# Nanobody mutations against a thioesterase

The target is a thioesterase from a Gammaproteobacteria bacterium.

Target sequence: MKEKFPYPGNPVKVTPEMCDMNGHMNVADYARIFDDGSGELYNDMGFGQEYFKKGFSCFTLEMNIQYLEELLEGQTAFPYYRIIDINPKLIHYGGILLTNEGKLSATNEQMLVHIDMSKRKSSEMPEEMYNNLKLMCEEHNKSGGVDFDLRLKIKK

Starting nanobody, numbered sequentially: EVQLLESGGGLVQPGGSLRLSCAASGFPFYSRTMYWVRQAPGKGPEWVSTIGWSSGLQYYADSVKGRFTISRDNSKNTLYLQMNSLRAEDTAVYYCAKFIFEGGIQIGHYRGQGTLVTVSS

Here is the predicted structure of the unmutated complex.
């Protein structure tokens, strides 16, 4: 499983604040961990301060999370990511959340759209940006397809 | 653990050139965006240049654009900064950096001890 998600995010310790009264991590905190852990990935995709200064951004259109095994207070969650597919306007990426023992706790998918902020509308990525993401996607896909059912899809 | 070691600094006359190197270890260097940052005496840190994991994405501060070139050799885990047409105002300690993110926000960075560049006649 981890081999198919070669981009490591930052591990997160499950704190009492993330859990219900039984010590089980809240549904919303899974999403927060995936989101918090993806900042380095976004930066490496090219969505950093200099790109934003050029007037470009991305927005999330959809997020999907599948909850497979609970996380308990005191455990450490290990997020991993990969780019699944791209086109000139869209980025489909996935994530997994592993326990210390390597058990699959949750899966994540996000569909991002590239935005021209001056027009406040979707736009195609500049060539350099798209080529960077294409290379990243190709590198991430060298391990083959993911072993779980994907819920999001780029058409065509 | 993340380790970054800068080298190649020294004393150079205005108009001269230097090439800085940064040896990286403890993280997947080939897949990460890397930075050069400098700090002149008595001033705060200043971003100099950025290179994406693909060499096609390169950004420069206006003060160095056209004079400095960032590059990387992923087979050697090494980041470079070629500095040409050096000026007195380029005098600083130069650091290579890898940013740390939490919640999509940069909260810090790893950097080495730096390498001193002095531009003086």
């Amino acid at each position: 499983m981890k081999e198919k998600f070669p981009y490591p995010g930052n591990p997160v310790k499950v704190t009492p604040e993330m859990c219900d009264m039984n010590g089980h991590m809240n549904v919303a905190d899974y999403a927060r961990i995936f989101d918090d852990g993806s900042g380095e990935l976004y930066n490496d995709m090219g969505f950093g301060q200099e790109y934003f200064k050029k007037g470009f951004s991305c927005f999330t259109l959809e997020m999907n999370i599948q909850y497979l095994e609970e996380l308990l207070e005191g455990q450490t969650a290990f997020p991993y990511y990969r780019i699944i597919d791209i086109n000139p306007k869209l980025i489909h990426y996935g994530g997994i959340l592993l326990t210390n023992e390597g058990k699959l706790s949750a899966t994540n998918e996000q569909m991002l759209v590239h935005i021209d902020m001056s027009k406040r509308k979707s736009s195609e990525m500049p060539e350099e940006m798209y080529n960077n993401l294409k290379l990243m996607c190709e590198e991430h896909n060298k391990s083959g397809g993911v072993d779980f059912d994907l819920r999001l899809k780029i058409k065509k | 653990e993340v380790q970054l070691l800068e080298s190649g600094g020294g004393l150079v006359q205005p108009g001269g050139s230097l090439r800085l190197s940064c040896a990286a270890s403890g993280f997947p260097f080939y897949s990460r965006t890397m930075y050069w940052v400098r700090q002149a005496p008595g001033k705060g840190p200043e971003w100099v240049s950025t290179i994406g994991w693909s060499s096609g994405l390169q950004y420069y501060a206006d003060s160095v654009k056209g004079r400095f070139t960032i590059s990387r050799d992923n087979s050697k885990n090494t980041l470079y900064l070629q500095m040409n047409s050096l000026r007195a105002e380029d005098t600083a300690v130069y650091y290579c950096a890898k940013f740390i993110f939490e919640g999509g926000i940069q909260i810090g960075h790893y950097r080495g001890q730096g390498t001193l560049v002095t531009v003086s006649s």

All structures and binding effects here are computed predictions, not experimental measurements.

## Gly104→Arg

The binder's Gly104, in CDR3, only grazes target Asp36 and Gly39. The predicted effect of arginine on affinity is strongly beneficial. Arg104 forms a salt bridge with target Asp35 and both hydrogen-bonds to and rests against Tyr42. These contacts, beyond glycine's reach, probably outweigh the backbone hydrogen bonds lost elsewhere in CDR3. This variant becomes the template, the design that receives further mutations.

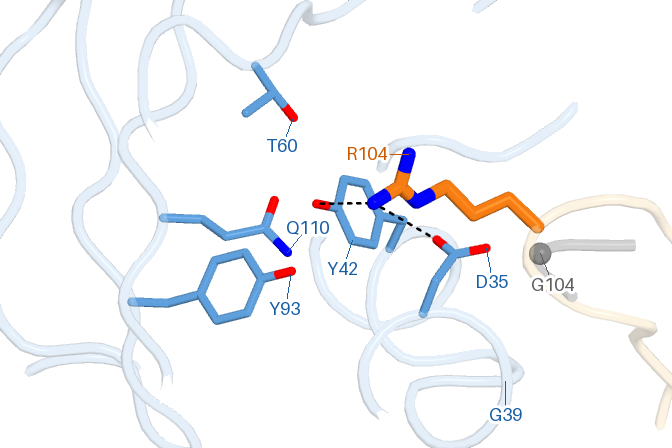
Gly104→Arg (old residue gray, new orange) with target Asp35, Tyr42, Thr60 and Gln110 (blue). These views use one predicted model apiece and draw its polar contacts as dashes; some don't hold up in repeat predictions, and the text doesn't count them.

## Phe101→Asn

In CDR3, Phe101 lies against target Glu40 and Asn43. The asparagine variant is predicted to associate far less readily than the template. It cannot be placed reliably on the target, so the loss of ring packing is only a plausible cause.

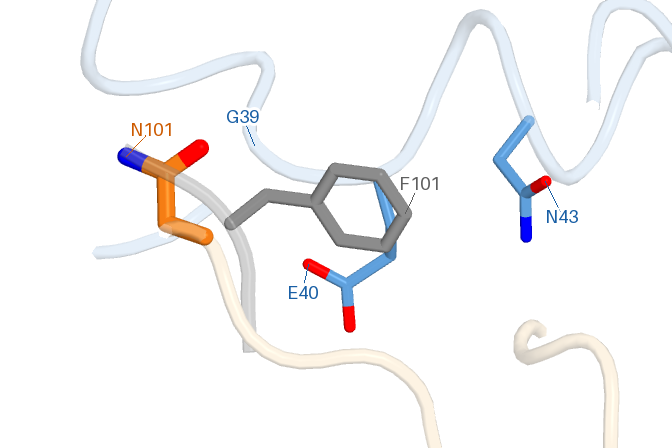
Phe101→Asn, overlaid on the template's pose, with target Gly39, Glu40 and Asn43.

## Phe101→Tyr

Tyrosine adds a hydroxyl to the same ring beside target Glu40 and Asn43. Compared with the template, it produces looser predicted binding. Tyr101 keeps the packing, reaches target Gly39 and hydrogen-bonds to Asn43, so the contacts do not explain the decline.

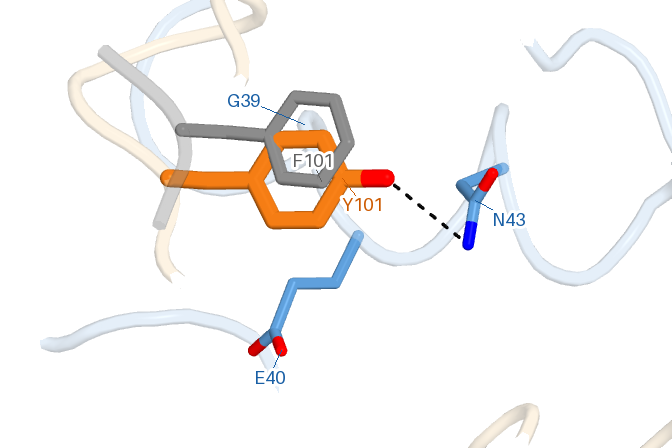
Phe101→Tyr with target Gly39, Glu40 and Asn43.

## Gly56→Ile

Gly56, in CDR2, just brushes target Glu128. The expected effect on affinity is strongly beneficial. Ile56 lies along a target helix, against Glu128, Asn131, Asn132 and Leu135, probably covering surface that glycine leaves open. This variant becomes the template.

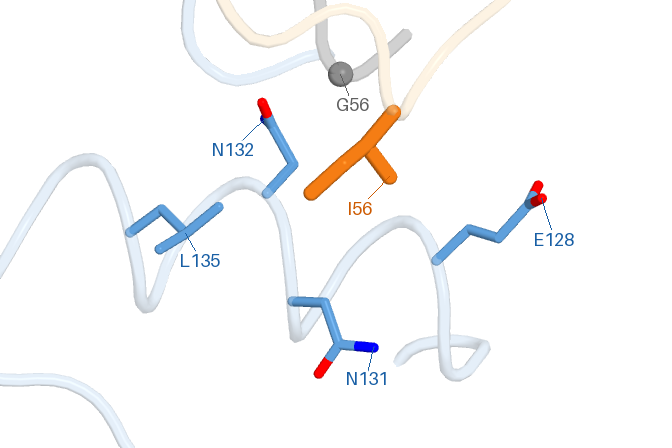
Gly56→Ile with target Glu128, Asn131, Asn132 and Leu135.

## Thr33→Ser and Tyr59→Ile

Thr33 in CDR1 hydrogen-bonds to target Asp44 through its backbone and side chain, while Tyr59 in CDR2 leans on target Glu50. This variant is predicted to associate far less readily than the template. Ser33 keeps those bonds, but Ile59 makes no lasting contact, and binder Arg32 loses its salt bridge to Asp44. Either loss may matter, and neither mutation can be blamed alone.

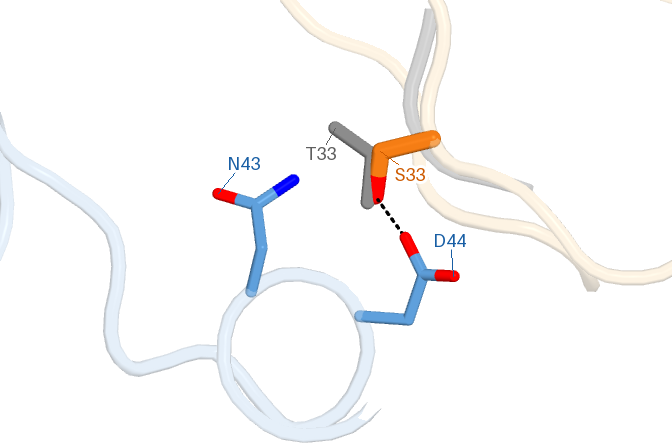
Thr33→Ser with target Asn43 and Asp44.

## Ser54→Met and Tyr59→Arg

In CDR2, Ser54 hydrogen-bonds to target Asn132, and Tyr59 meets target Glu50. Together the mutations produce much looser modelled binding than the template. Met54 hardly reaches target Glu139, and Arg59 pairs with target Glu128. That salt bridge apparently cannot offset the losses, which include binder Trp47's contact with Glu50 and binder Arg32's bridge to target Asp44.

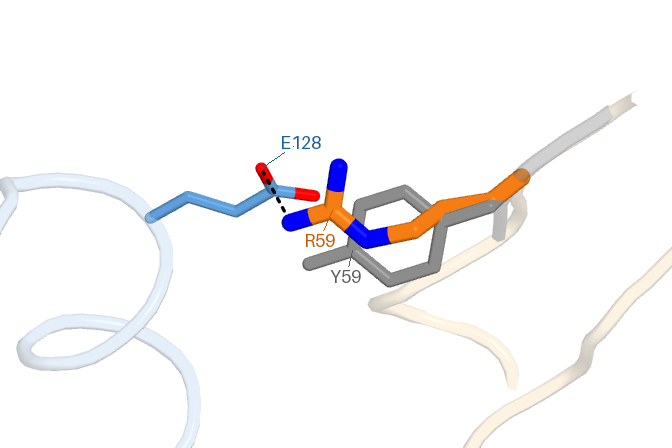
Tyr59→Arg with target Glu128, the template overlaid on the variant's pose.

## Ser31→Leu and Gln58→Ile

Ser31 in CDR1 skims target Tyr7 and Asp44, while Gln58 in CDR2 has no stable contact. The predicted effect on affinity is beneficial. Leu31 lightly touches target Pro6, Tyr7, Pro8 and Asp44, and Ile58 remains unengaged. Binder Arg32 regains packing against target Glu40, while binder Ile56 leaves Leu135. These shifts do not clearly explain the gain. Both mutations enter the template.

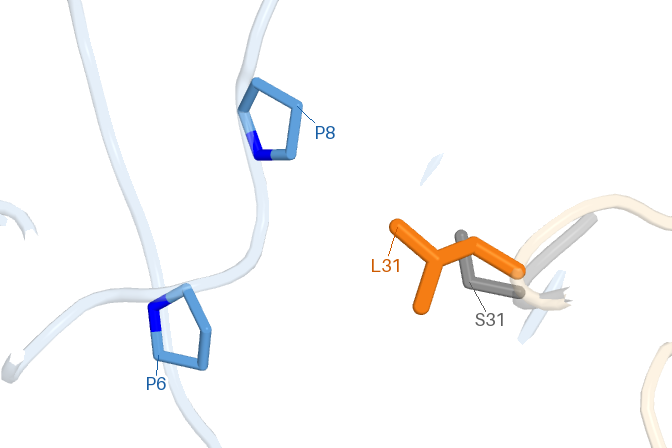
Ser31→Leu with target Pro6 and Pro8.

## Thr33→Tyr and Ser54→Arg

Binder Thr33 hydrogen-bonds to target Asp44, and binder Ser54 now only grazes target Asn132 and Leu135. This variant is expected to associate far less readily than the template. Tyr33 presses against target Asp44 and Gly46 but lacks the side-chain hydrogen bond, while Arg54 forms a salt bridge with target Glu139. The missing bond may contribute, though the pair does not isolate it.

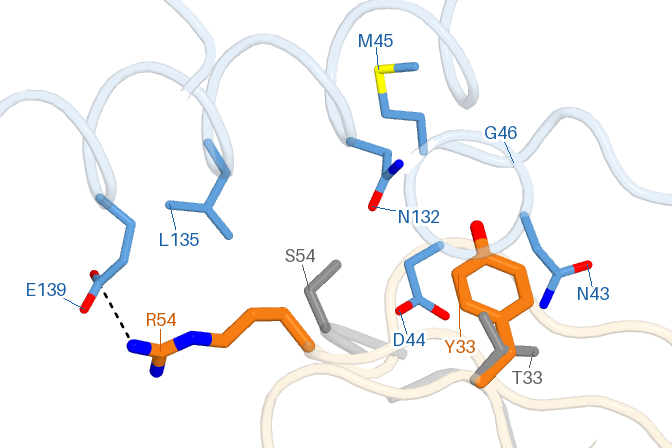
Thr33→Tyr and Ser54→Arg with target Asp44, Gly46, Asn132, Leu135 and Glu139.

## Thr50→Arg and Phe101→Pro

Thr50 in CDR2 hydrogen-bonds to target Glu50. Binder Phe101 now covers target Gly39, Glu40 and Asn43, with its backbone bonded to Asn10. The pair produces looser predicted binding than the template. Arg50 hydrogen-bonds to Asn43 and touches Glu50, while Pro101 retains only Gly39 and Glu40. Proline lacks both an aromatic ring and a backbone NH, which may account for part of the cost.

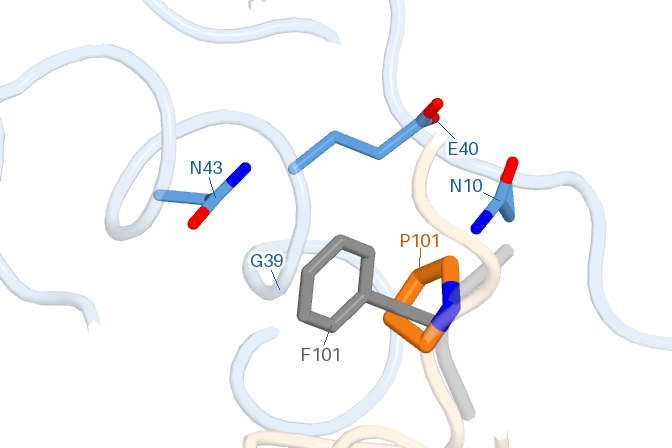
Phe101→Pro with target Asn10, Gly39, Glu40 and Asn43.

## Phe99→Gly

Phe99 in CDR3 makes only glancing contact with target Glu40. The computed effect on affinity is detrimental. Gly99 touches Glu40 just as lightly, but binder Arg32 and Thr50 lose their hydrogen bonds to target Tyr7 and Glu50, respectively. Despite some new contacts elsewhere, the result suggests that the ring helps position the binding loops.

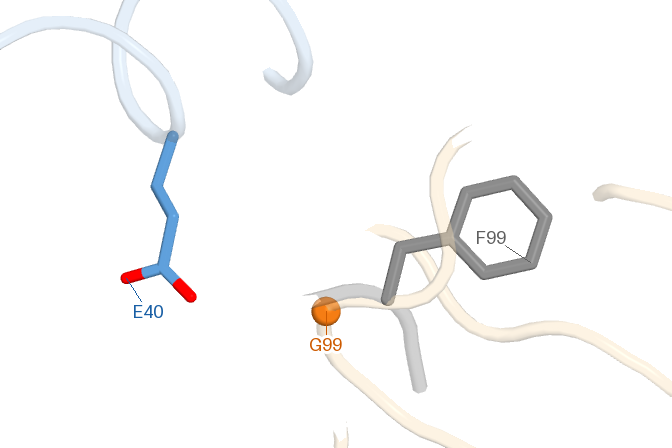
Phe99→Gly with target Glu40.

## Phe99→Asp

Aspartate replaces the same ring at the edge of target Glu40. This variant is predicted to associate less readily than the template. Asp99 brings a negative charge close to Glu40, and binder Phe101 loses packing against target Gly39 and Asn43. Repulsion may contribute, but the glycine result points to the missing ring as a shared cause.

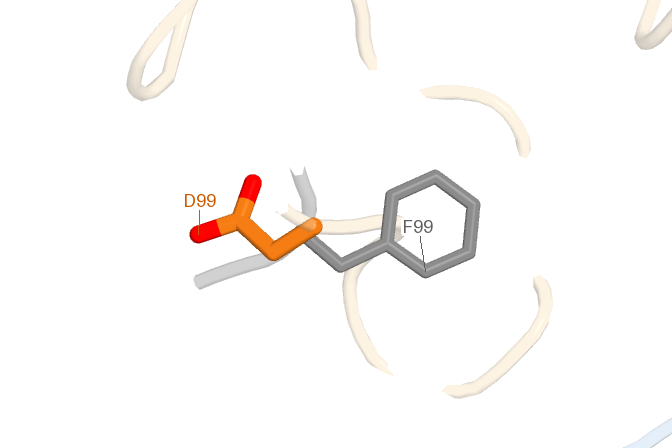
Phe99→Asp, with no target residue near enough to draw.

## Trp53→Arg

Trp53 in CDR2 hydrogen-bonds to target Asn132 and spans Leu135, Met136 and Glu139. Arginine produces looser modelled binding than the template. Arg53 keeps Met136 and forms a salt bridge with Glu139, but gives up Asn132 and Leu135. This partly hydrophobic helix face probably suits a broad ring better than a flexible, charged chain.

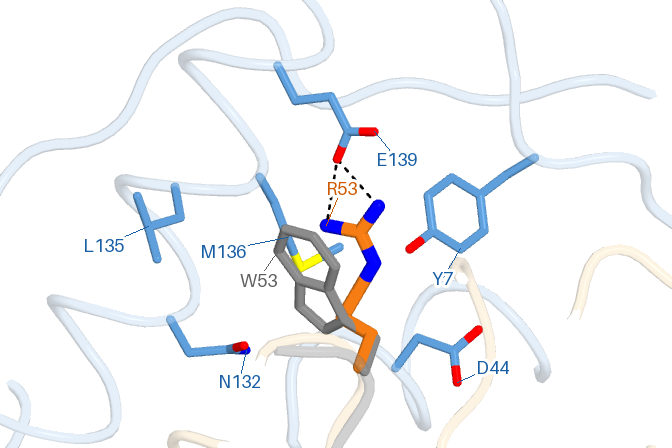
Trp53→Arg with target Asn132, Leu135, Met136 and Glu139.

## Trp53→Ile and Phe101→His

Binder Trp53 covers the target helix around Met136, and binder Phe101 the one around Glu40. The predicted effect on affinity is strongly detrimental. Ile53 touches only Met136. His101 adds hydrogen bonds to target Asp36 and Glu40 but leaves Asn43, and binder Lys98 loses its salt bridge to Glu40. Shrinking both aromatic contacts at once may explain the size of the drop.

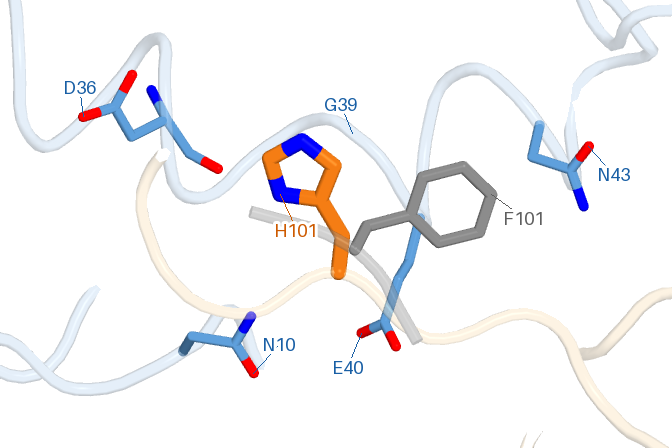
Phe101→His with target Asn10, Asp36, Gly39, Glu40 and Asn43.

## Thr33→Val

Valine substitutes a methyl for the hydroxyl that binder Thr33 offers target Asp44. This variant is expected to associate less readily than the template. Val33 still touches Asp44, but the backbone and side-chain hydrogen bonds disappear. Because the shape hardly changes, those bonds are the likely difference.

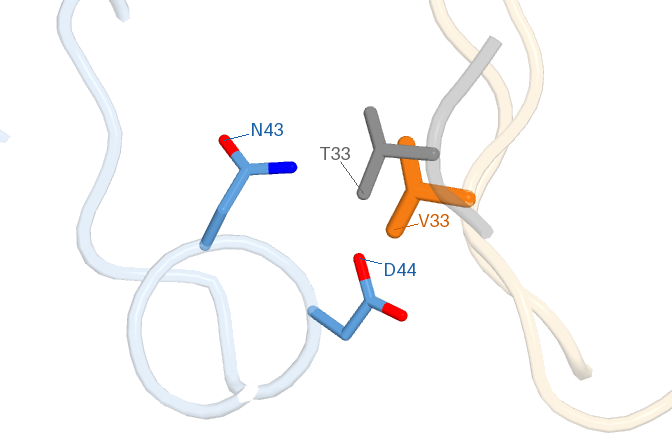
Thr33→Val with target Asn43 and Asp44.

## Ile56→Tyr and Phe101→Ser

Binder Ile56 rests on target Glu128 and Asn132, and binder Phe101 on target Gly39, Glu40 and Asn43. The pair produces looser predicted binding than the template. Tyr56 shifts to target Asn131, Asn132 and Leu135, while Ser101 makes only backbone hydrogen bonds, and binder Arg104 releases target Tyr42. Reduced CDR3 packing is a plausible cause, though Tyr56 may contribute.

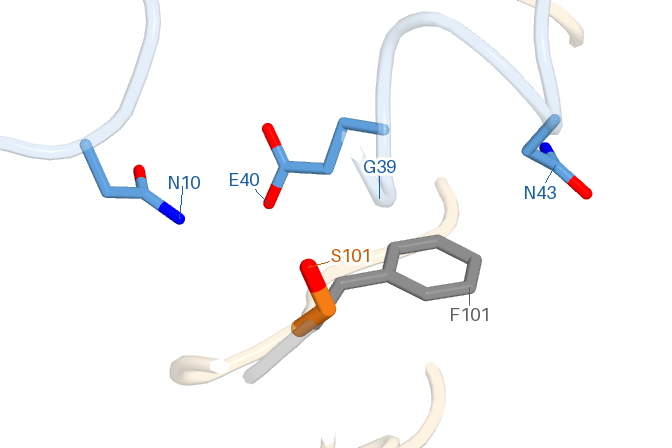
Phe101→Ser with target Asn10, Gly39, Glu40 and Asn43.

## Thr33→Ser and Phe101→Tyr

Binder Thr33 bonds to target Asp44, next to the Asn43 that binder Phe101 covers. The computed effect on affinity is detrimental. Ser33 preserves the bonds and Tyr101 adds one to Asn43, but binder Thr50 loses its bond to target Glu50. Tyr101 alone is unfavorable in an earlier template, so serine's own effect remains unclear.

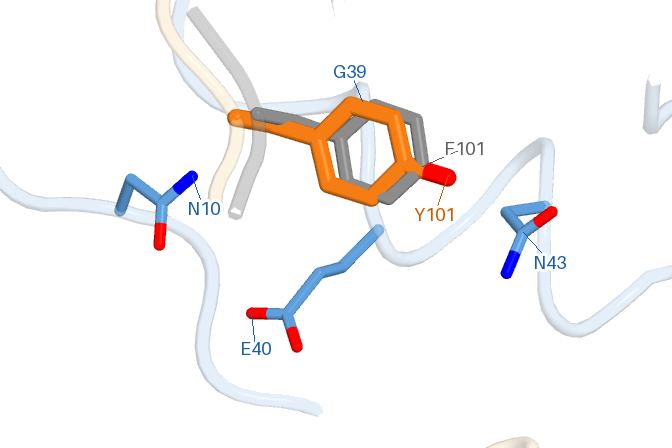
Phe101→Tyr with target Asn10, Gly39, Glu40 and Asn43.

## Gly104→Arg, Gly56→Ile, Ser31→Leu and Gln58→Ile together

The best design carries these mutations and is predicted to bind far more tightly than the starting nanobody, with a confidently modelled interface.

Final sequence: EVQLLESGGGLVQPGGSLRLSCAASGFPFYLRTMYWVRQAPGKGPEWVSTIGWSSILIYYADSVKGRFTISRDNSKNTLYLQMNSLRAEDTAVYYCAKFIFEGRIQIGHYRGQGTLVTVSS

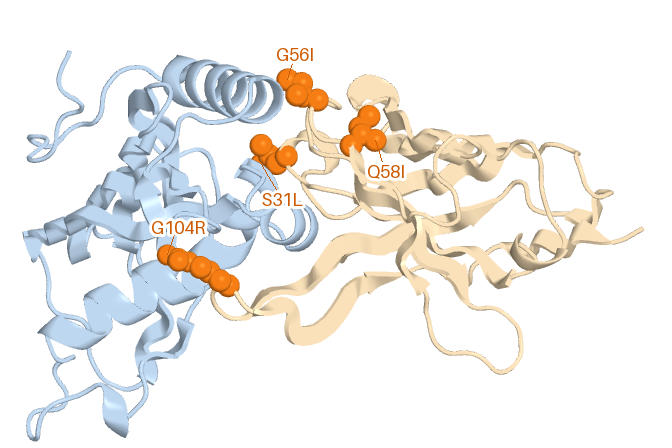
The whole complex, target pale blue and binder pale orange, with side chains that differ from the start as orange spheres.

## What this target wants from a binder

The predictions favor well-placed charges and hydrogen bonds along the target's acidic helix: binder Arg104 for target Asp35, Lys98 for Glu40, Arg32 for Glu40 and Asp44, and Thr33 for Asp44. They prefer phenylalanine at binder position 101 for packing, and at 99, probably for loop support.

On the target helix spanning Glu128 to Glu139, they favor the bulky, largely nonpolar side chains of binder Trp53, Ile56 and Leu57. Binder Trp47, Thr50 and Tyr59 surround target Glu50, while binder Leu31 and Ile58 are supported only as a pair.

The predictions disfavor replacing the binder's rings at 53, 99 or 101, or removing the hydroxyl at 33. The largest predicted gains come from giving side chains to glycines near the target, whereas variants that trade established side-chain contacts for a new salt bridge rank lower.